Student: The target is a bacterial HTH tetR-type domain-containing protein.

Target sequence: MNKRGKATRGLIKEKACLMFAEKGFKEVTMKDICEITGLSRGGLYCHYSSTSEIFKEITEDMMSCQDEEFQSKMDLGLPAVDILDDVLRRYKNEMIDSGHSLSMAIYEYYSIKENTIGENALYEQYLLSYASWKRLIQYGIDRGEFNQIDIPAVFDLIIFSYQGVRMYSKLMPVDQEVPGRMLKEIRKLFVRQEG

Starting minibinder sequence: GSPSDKERVKAMTAYWKDLEKQKKELSKADLALMQRIFALRADPNRNSPENQRQLKEAQDAKAKVDVKLDAVQKAMRFNFHAGSLAKAMDE

Predicted structure:
Amino acid sequence: MNKRGKATRGLIKEKACLMFAEKGFKEVTMKDICEITGLSRGGLYCHYSSTSEIFKEITEDMMSCQDEEFQSKMDLGLPAVDILDDVLRRYKNEMIDSGHSLSMAIYEYYSIKENTIGENALYEQYLLSYASWKRLIQYGIDRGEFNQIDIPAVFDLIIFSYQGVRMYSKLMPVDQEVPGRMLKEIRKLFVRQEG
Amino acid sequence: GSPSDKERVKAMTAYWKDLEKQKKELSKADLALMQRIFALRADPNRNSPENQRQLKEAQDAKAKVDVKLDAVQKAMRFNFHAGSLAKAMDE
């Protein structure tokens, strides 16, 4: 695909992303995307056959922008507790999803049976996150900084607490204190308290 | 596409490259401050009033970098399509 075709697909995805964030997945139609992009029906369909195809590419683009967040700090020999506190601080600030985001559209997309067959970007993200967290947890255990913890279990607590708050913050009011309170209890699993 | 589409693609690409630059600069500052804080905590004189003052200054500087880095990373996550586009246009 040439640069002009790639640029057009990028502009389509940008406009569609705004619409998916506002309306969710199911309510967005190819007609809606024609209208917001200014493309003819033929112009849009030469790039994408469906809203599902557009959304699938959006999720793939999202995954390709993910960075390794722990490895450079571990490579420098920084304390595992400091790396942990840094990421938990970021999670605390991200957990309440108060703005326009793709969260509801993502849940709707994966609620459709056809989209759960084959590759699943949410599951791929889960596996990548597990690999990163396992490396950090093992690094902290090896240094004597972290307790001997059940790595899969503590990872599941972190990830599903994070995702659960993000999901429910779109569906009901969530007290701003909830993320900090949850992450404080999870942190206790990593480090013993003096006393 | 239209001339306004070309201008939008250029603007999106430029915006993404600026976010990358900011992230790179802030990440370097973040790592340096984490190393500084670690060194101050490991110092034999860590309990002295001067070392505690320097530790507080480094922690305050780290907190400011955290806010900025979080904002840049959030902007990059929201604008991931610009990143994909910028990469494609460089090829």

Every structure and binding outcome here is predicted from a modelled interface, not measured. What's the likely effect of the binder mutation Asp30→Gln?

Tutor: Likely a gain in binding. On the binder's first helix, Asp30 forms a salt bridge with target Lys73 but sits near the negative target Asp86. Neutral Gln30 hydrogen-bonds to both, which probably relieves repulsion. Although binder Arg41 loses its bridge to target Asp82, this variant becomes the template, the design that further mutations are made on and compared with.

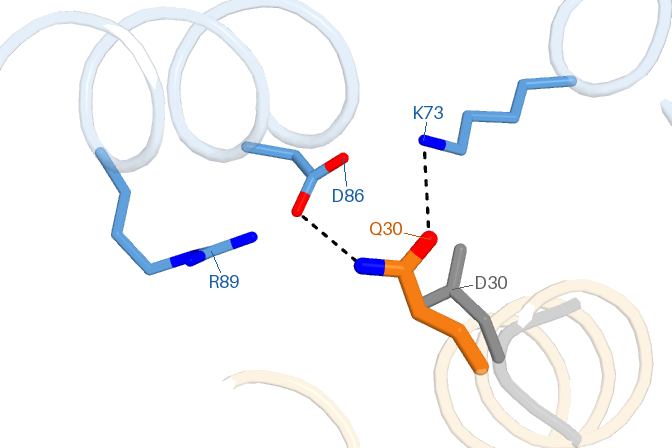
Asp30→Gln, with the old side chain gray, the new one orange, and target Lys73, Asp86 and Arg89 blue. Only one of the repeated predictions is pictured each time, with dashes for its possible hydrogen bonds; only those that persist from model to model count as bonds in the text.

Student: True or false: relative to the template, Arg41→Asp would favor binding.

Tutor: False; it is predicted to disfavor binding strongly. Arg41, on the first helix, only grazes target Asp82. With Asp41 the binder sits differently, meeting target Tyr130 and Lys134 instead. An acid facing Asp82 may destabilize the original arrangement. The template stays.

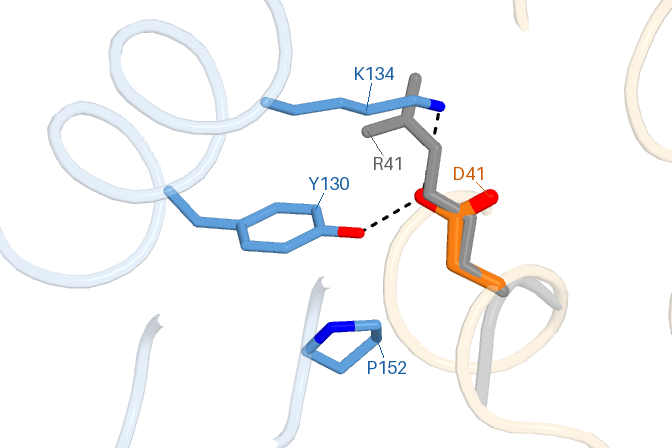
Arg41→Asp near target Tyr130, Lys134 and Pro152, with the old binder laid onto the new pose.

Student: What does Lys28→Asp do to binding?

Tutor: Nothing notable; predicted binding holds steady. Neither side chain at this first-helix position keeps contact with the target, which may be why reversing the charge is tolerated. The template keeps Lys28.

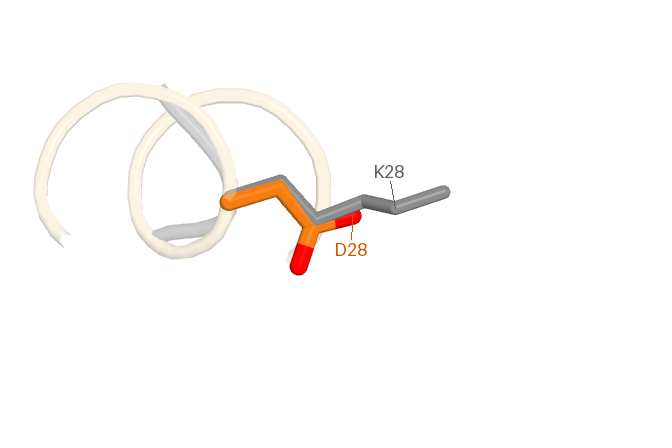
Lys28→Asp, with no target residue close enough to draw.

Student: Is Phe38→Ala a gain or a loss for binding?

Tutor: A predicted gain. Both side chains rest against Pro79 in a target loop, and with alanine, binder Arg41 regains its salt bridge to target Asp82. The smaller residue may let this end of the first helix settle more comfortably. Ala38 joins the template.

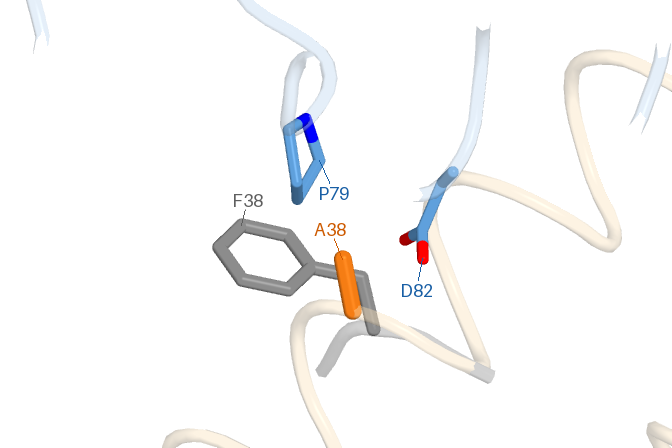
Phe38→Ala beside target Pro79 and Asp82.

Student: What's the likely effect of Ser84→Tyr?

Tutor: Likely a loss in binding. Ser84, on the second helix, lies against target Asp61. Tyrosine keeps that contact and also reaches target Lys13, so the contacts alone don't explain the loss, though the ring may be too bulky. Ser84 stays.

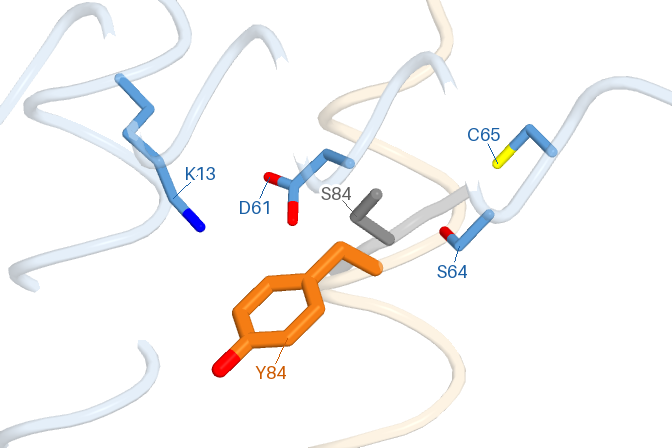
Ser84→Tyr with target Lys13, Asp61, Ser64 and Cys65.

Student: True or false: Trp16→Leu together with Asp66→Glu would favor binding.

Tutor: False; a large loss is predicted. On the first helix, Leu16 gives up tryptophan's contact with target Cys65. On the second, Glu66 keeps aspartate's bridge to target Arg89. The binder shifts, and its Arg8, Gln30 and Lys62 lose polar links to target Glu14, Lys73 and Asp86, respectively. Neither mutation can be blamed alone, and neither is kept.

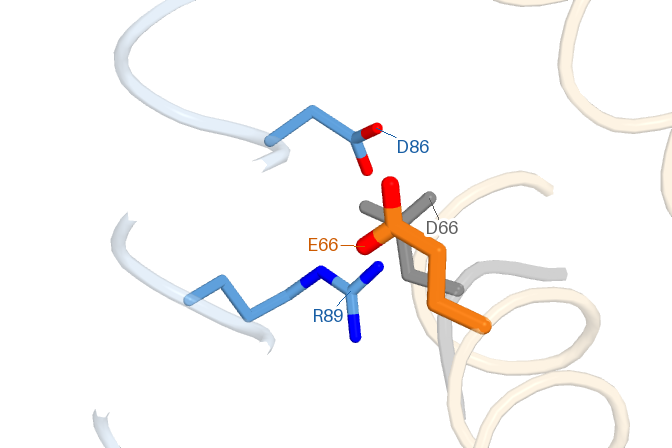
Asp66→Glu beside target Asp86 and Arg89.

Student: What does Ser4→Glu do to binding?

Tutor: Binding is expected to stay about the same. Near the start of the first helix, neither serine nor glutamate has a lasting partner on the target. The template is unchanged.

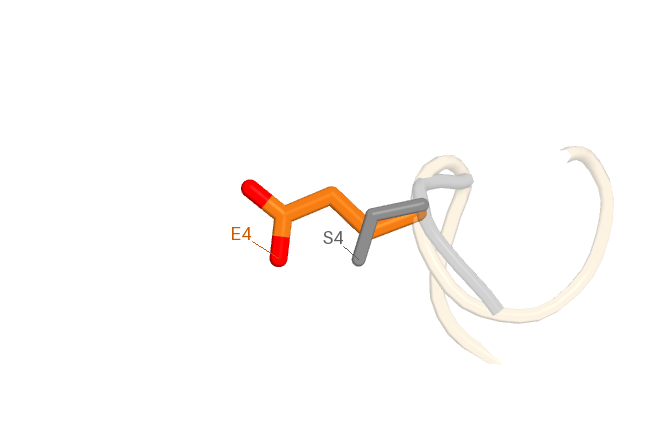
Ser4→Glu, with no target residue near enough to show.

Student: Is the variant with Leu31→Lys and Phe80→Gly a gain or a loss?

Tutor: A gain, by the prediction. Like leucine, first-helix Lys31 lies against target Lys73 and Leu76, but its charged tip adds a salt bridge to target Glu69 and a hydrogen bond to target Ser72. Binder Ser27 also bonds to that glutamate.

On the second helix, Phe80 nestles among target Cys17, Ile58, Asp61, Met62, Cys65 and Leu102. Glycine gives up most of that, while binder Phe78 picks up Cys17. The new polar links may outweigh the lost packing, or removing the ring may itself help; the pair cannot separate these. Both mutations enter the template.

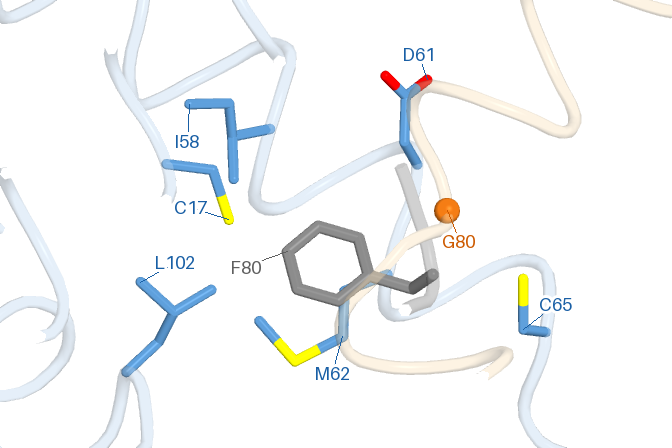
Phe80→Gly among target Cys17, Ile58, Asp61, Met62, Cys65 and Leu102.

Student: What's the likely effect of Asp5→His with Arg41→Gln?

Tutor: Likely a large loss in binding. In the template, Asp5 touches target Leu11 and Arg41 pairs with target Asp82. The variant cannot be placed reliably, so its contacts are unknown. Neutral glutamine cannot form that salt bridge, a plausible cause, but His5 may contribute. Both are dropped.

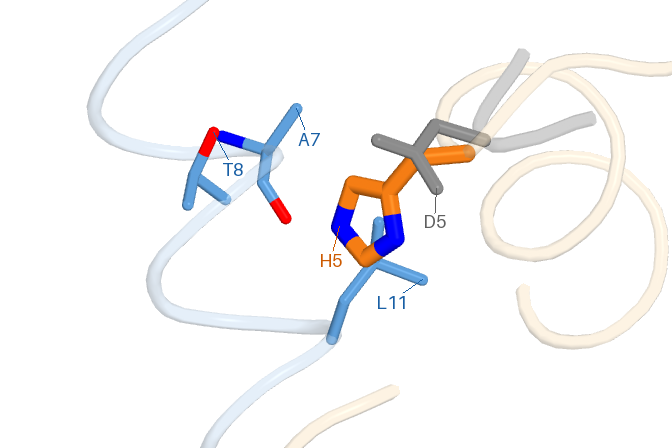
Asp5→His near target Ala7, Thr8 and Leu11, with the variant laid onto the template's pose.

Student: True or false: Asp70→Met with Arg77→Glu would favor binding.

Tutor: False; predicted binding falls sharply. On the second helix, Asp70 bridges to target Arg89, and Arg77 to target Glu94. The variant has no dependable bound arrangement. Removing one charge and reversing the other probably spoils both pairings, though each mutation's share is unknown. The template stands.

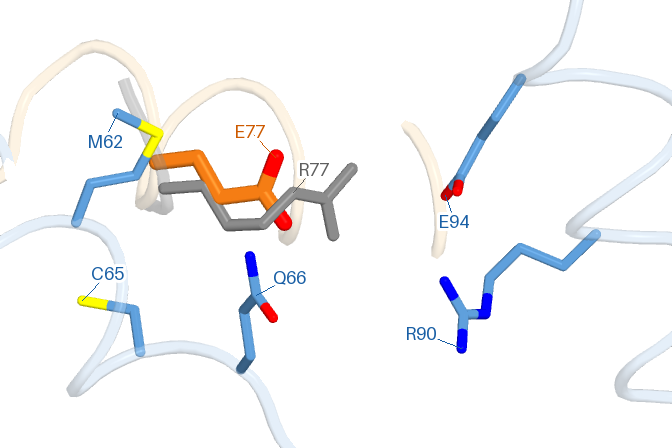
Arg77→Glu near target Gln66, Arg90 and Glu94, with the variant laid onto the template's pose.

Student: What do Arg8→Asn and Phe78→Leu together do to binding?

Tutor: Nothing notable in the prediction. First-helix Arg8 lies on target Leu11 and bridges to target Glu14, whereas Asn8 merely brushes Leu11. Second-helix Phe78 covers target Cys17, Leu18, Ala21 and Leu102, whereas Leu78 makes only glancing contacts. The contacts don't explain why this costs so little. Neither mutation is carried forward.

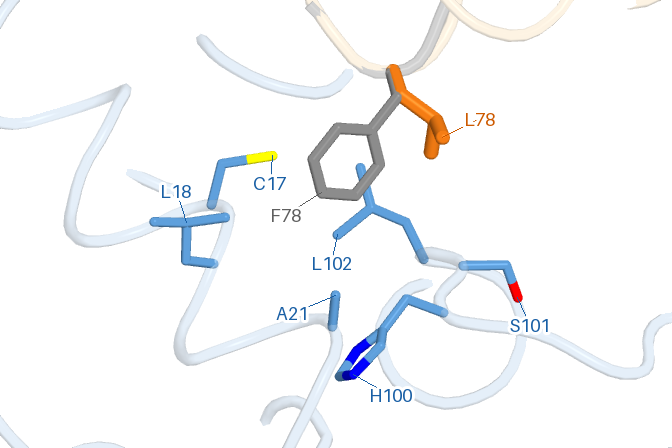
Phe78→Leu with target Cys17, Leu18, Ala21, His100, Ser101 and Leu102.

Student: Is Met34→Ile with Ala88→Glu a gain or a loss?

Tutor: A large predicted loss. Met34, on the first helix, fits among target Lys73, Leu78, Asp82 and Asp86, and Ala88, late in the second, touches target Lys6. No trustworthy placement emerges for the variant. Branched isoleucine may fit less well than flexible methionine, or glutamate may be too large at 88. Neither is kept.

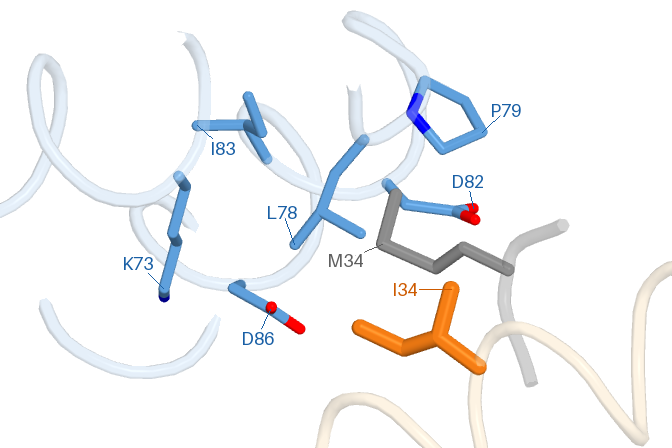
Met34→Ile among target Lys73, Leu78, Pro79, Asp82, Ile83 and Asp86.

Student: What's the likely effect of Phe78→Asn?

Tutor: Likely no real change. Asparagine leaves the hydrophobic patch around target Leu18 and Leu102 and finds no stable partner. Together with the Leu78 variant, this suggests that the ring's packing is dispensable. The template retains Phe78.

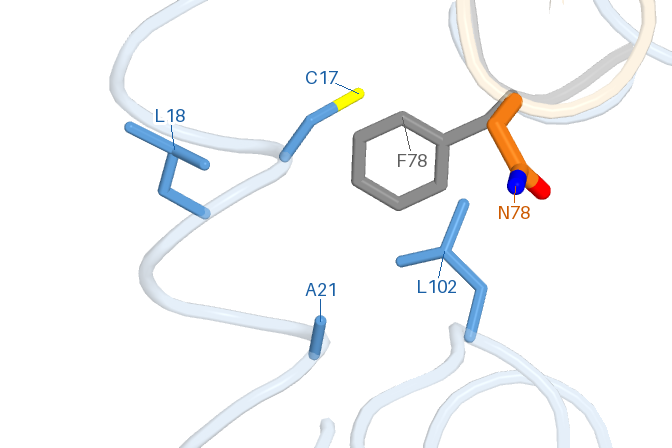
Phe78→Asn with target Cys17, Leu18, Ala21 and Leu102.

Student: True or false: Arg8→Leu with Gln35→Lys would favor binding.

Tutor: False; modelled binding is essentially unaffected. Leu8 still touches target Leu11, and it sheds both the attraction to target Glu14 and the like charge near target Lys15, which may offset each other. Further along the first helix, Gln35 touches target Leu76 and Leu78, and Lys35 only the latter. The template stays.

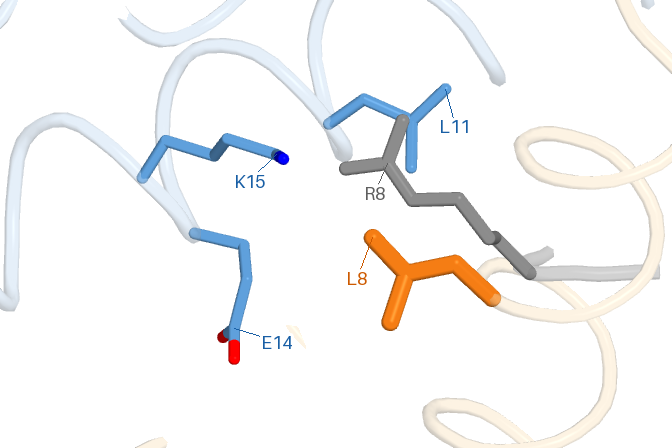
Arg8→Leu beside target Leu11, Glu14 and Lys15.

Student: What does Gly80→Arg do to binding?

Tutor: It is predicted to weaken binding. Glycine hardly reaches target Asp61, Met62 and Cys65. Arginine presses against the first two without forming a salt bridge, while binder Trp16, Asp70 and Phe78 lose packing on target Cys65, Arg90 and Leu102, respectively. The long side chain may disturb the surrounding fit. Gly80 remains.

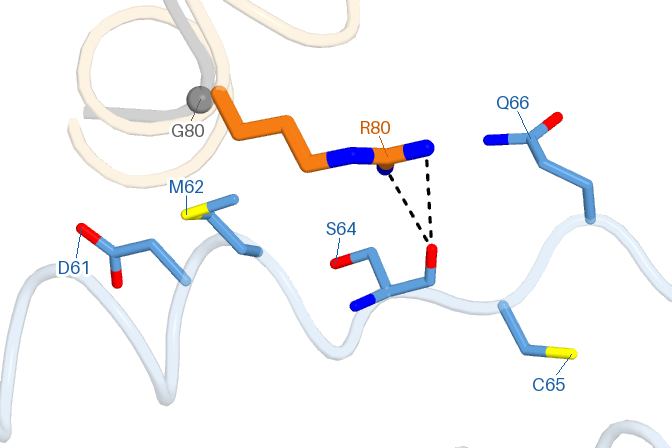
Gly80→Arg with target Asp61, Met62, Ser64, Cys65 and Gln66.

Student: Is Asp70→Leu a gain or a loss?

Tutor: A large computed loss. Leucine touches target Arg90 and Asn93 but cannot replace aspartate's salt bridge to target Arg89, and binder Lys23 also loses its bridge to target Asp67. This points to a need for negative charge at 70, consistent with the variant containing Met70. Asp70 stays.

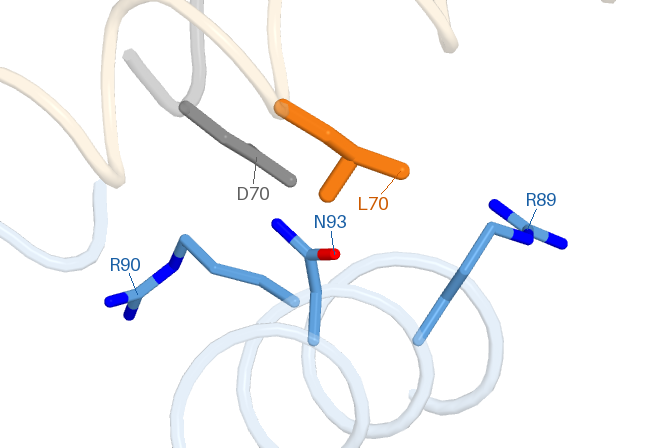
Asp70→Leu beside target Arg89, Arg90 and Asn93.

Student: What's the likely effect of Ala88→Arg?

Tutor: Likely a large loss in binding. Alanine tucks against target Lys6, whereas arginine holds no contact. Binder Leu85 leaves target Ala7, and binder Met89 and Glu91 lose backbone hydrogen bonds with target Lys3. Repulsion from Lys6 is possible, but a need for a small residue would also fit the variant containing Glu88. The template keeps Ala88.

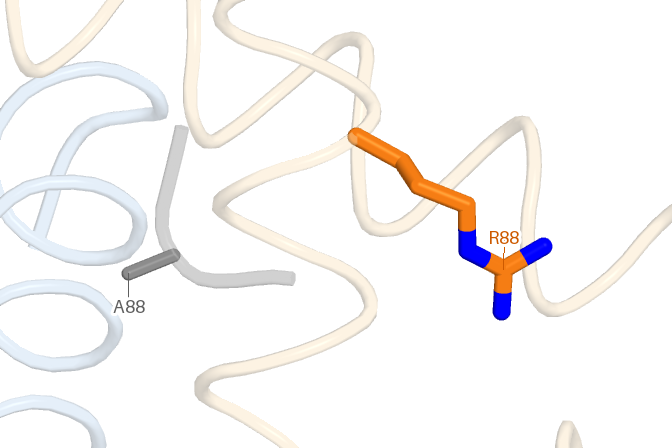
Ala88→Arg, with the old binder laid onto the new pose and no target residue close enough to draw.

Student: True or false: Gln35→Lys alone would favor binding.

Tutor: False; binding is expected to be about the same. Lysine again keeps the contact with target Leu78 and loses target Leu76. Binder Lys31 also loses its bridge to target Glu69, suggesting that this link is not essential. The mutation is not kept.

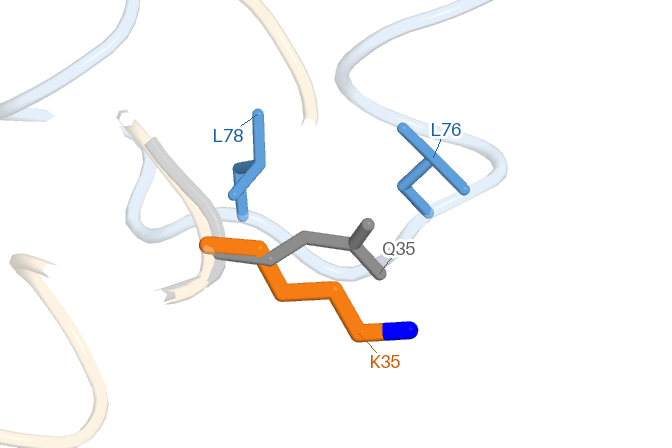
Gln35→Lys beside target Leu76 and Leu78.

Student: Which design comes out best overall?

Tutor: The template carrying Asp30→Gln, Leu31→Lys, Phe38→Ala and Phe80→Gly. It is predicted to bind far better than the start, and its interface is modelled with confidence.

Final sequence: GSPSDKERVKAMTAYWKDLEKQKKELSKAQKALMQRIAALRADPNRNSPENQRQLKEAQDAKAKVDVKLDAVQKAMRFNGHAGSLAKAMDE

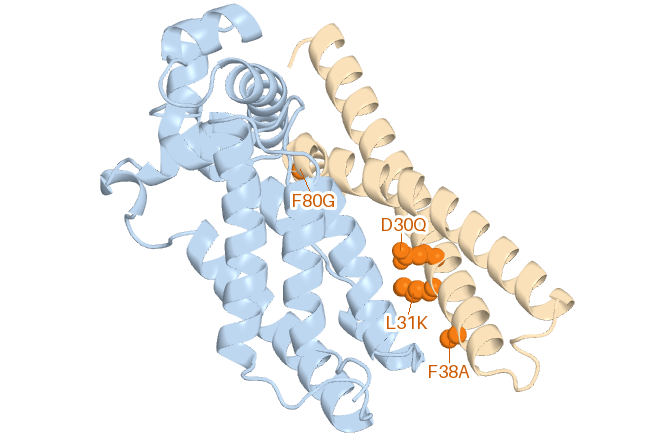
The final complex, with the target pale blue, the binder pale orange and the side chains that differ from the start as orange spheres.

Student: What does this target want from a binder?

Tutor: The predictions favor matching its charges. The clearest cases are an acid at binder position 70, facing target Arg89, and arginine at 41, facing target Asp82. At 30, between target Lys73 and Asp86, they prefer neutral, hydrogen-bonding glutamine to aspartate. Binder Trp16 and Met34 supply packing, and Lys31 and Arg77 reach target acids, though the evidence for these four comes only from paired mutations.

They also favor small side chains at several binder positions: alanine at 38 and 88, serine at 84, and glycine over arginine at 80. Positions 4, 8, 28, 35 and 78 tolerate the replacements tried. The choices to avoid are an acid at 41, a hydrophobic residue at 70, and bulky residues such as tyrosine at 84 or arginine at 88.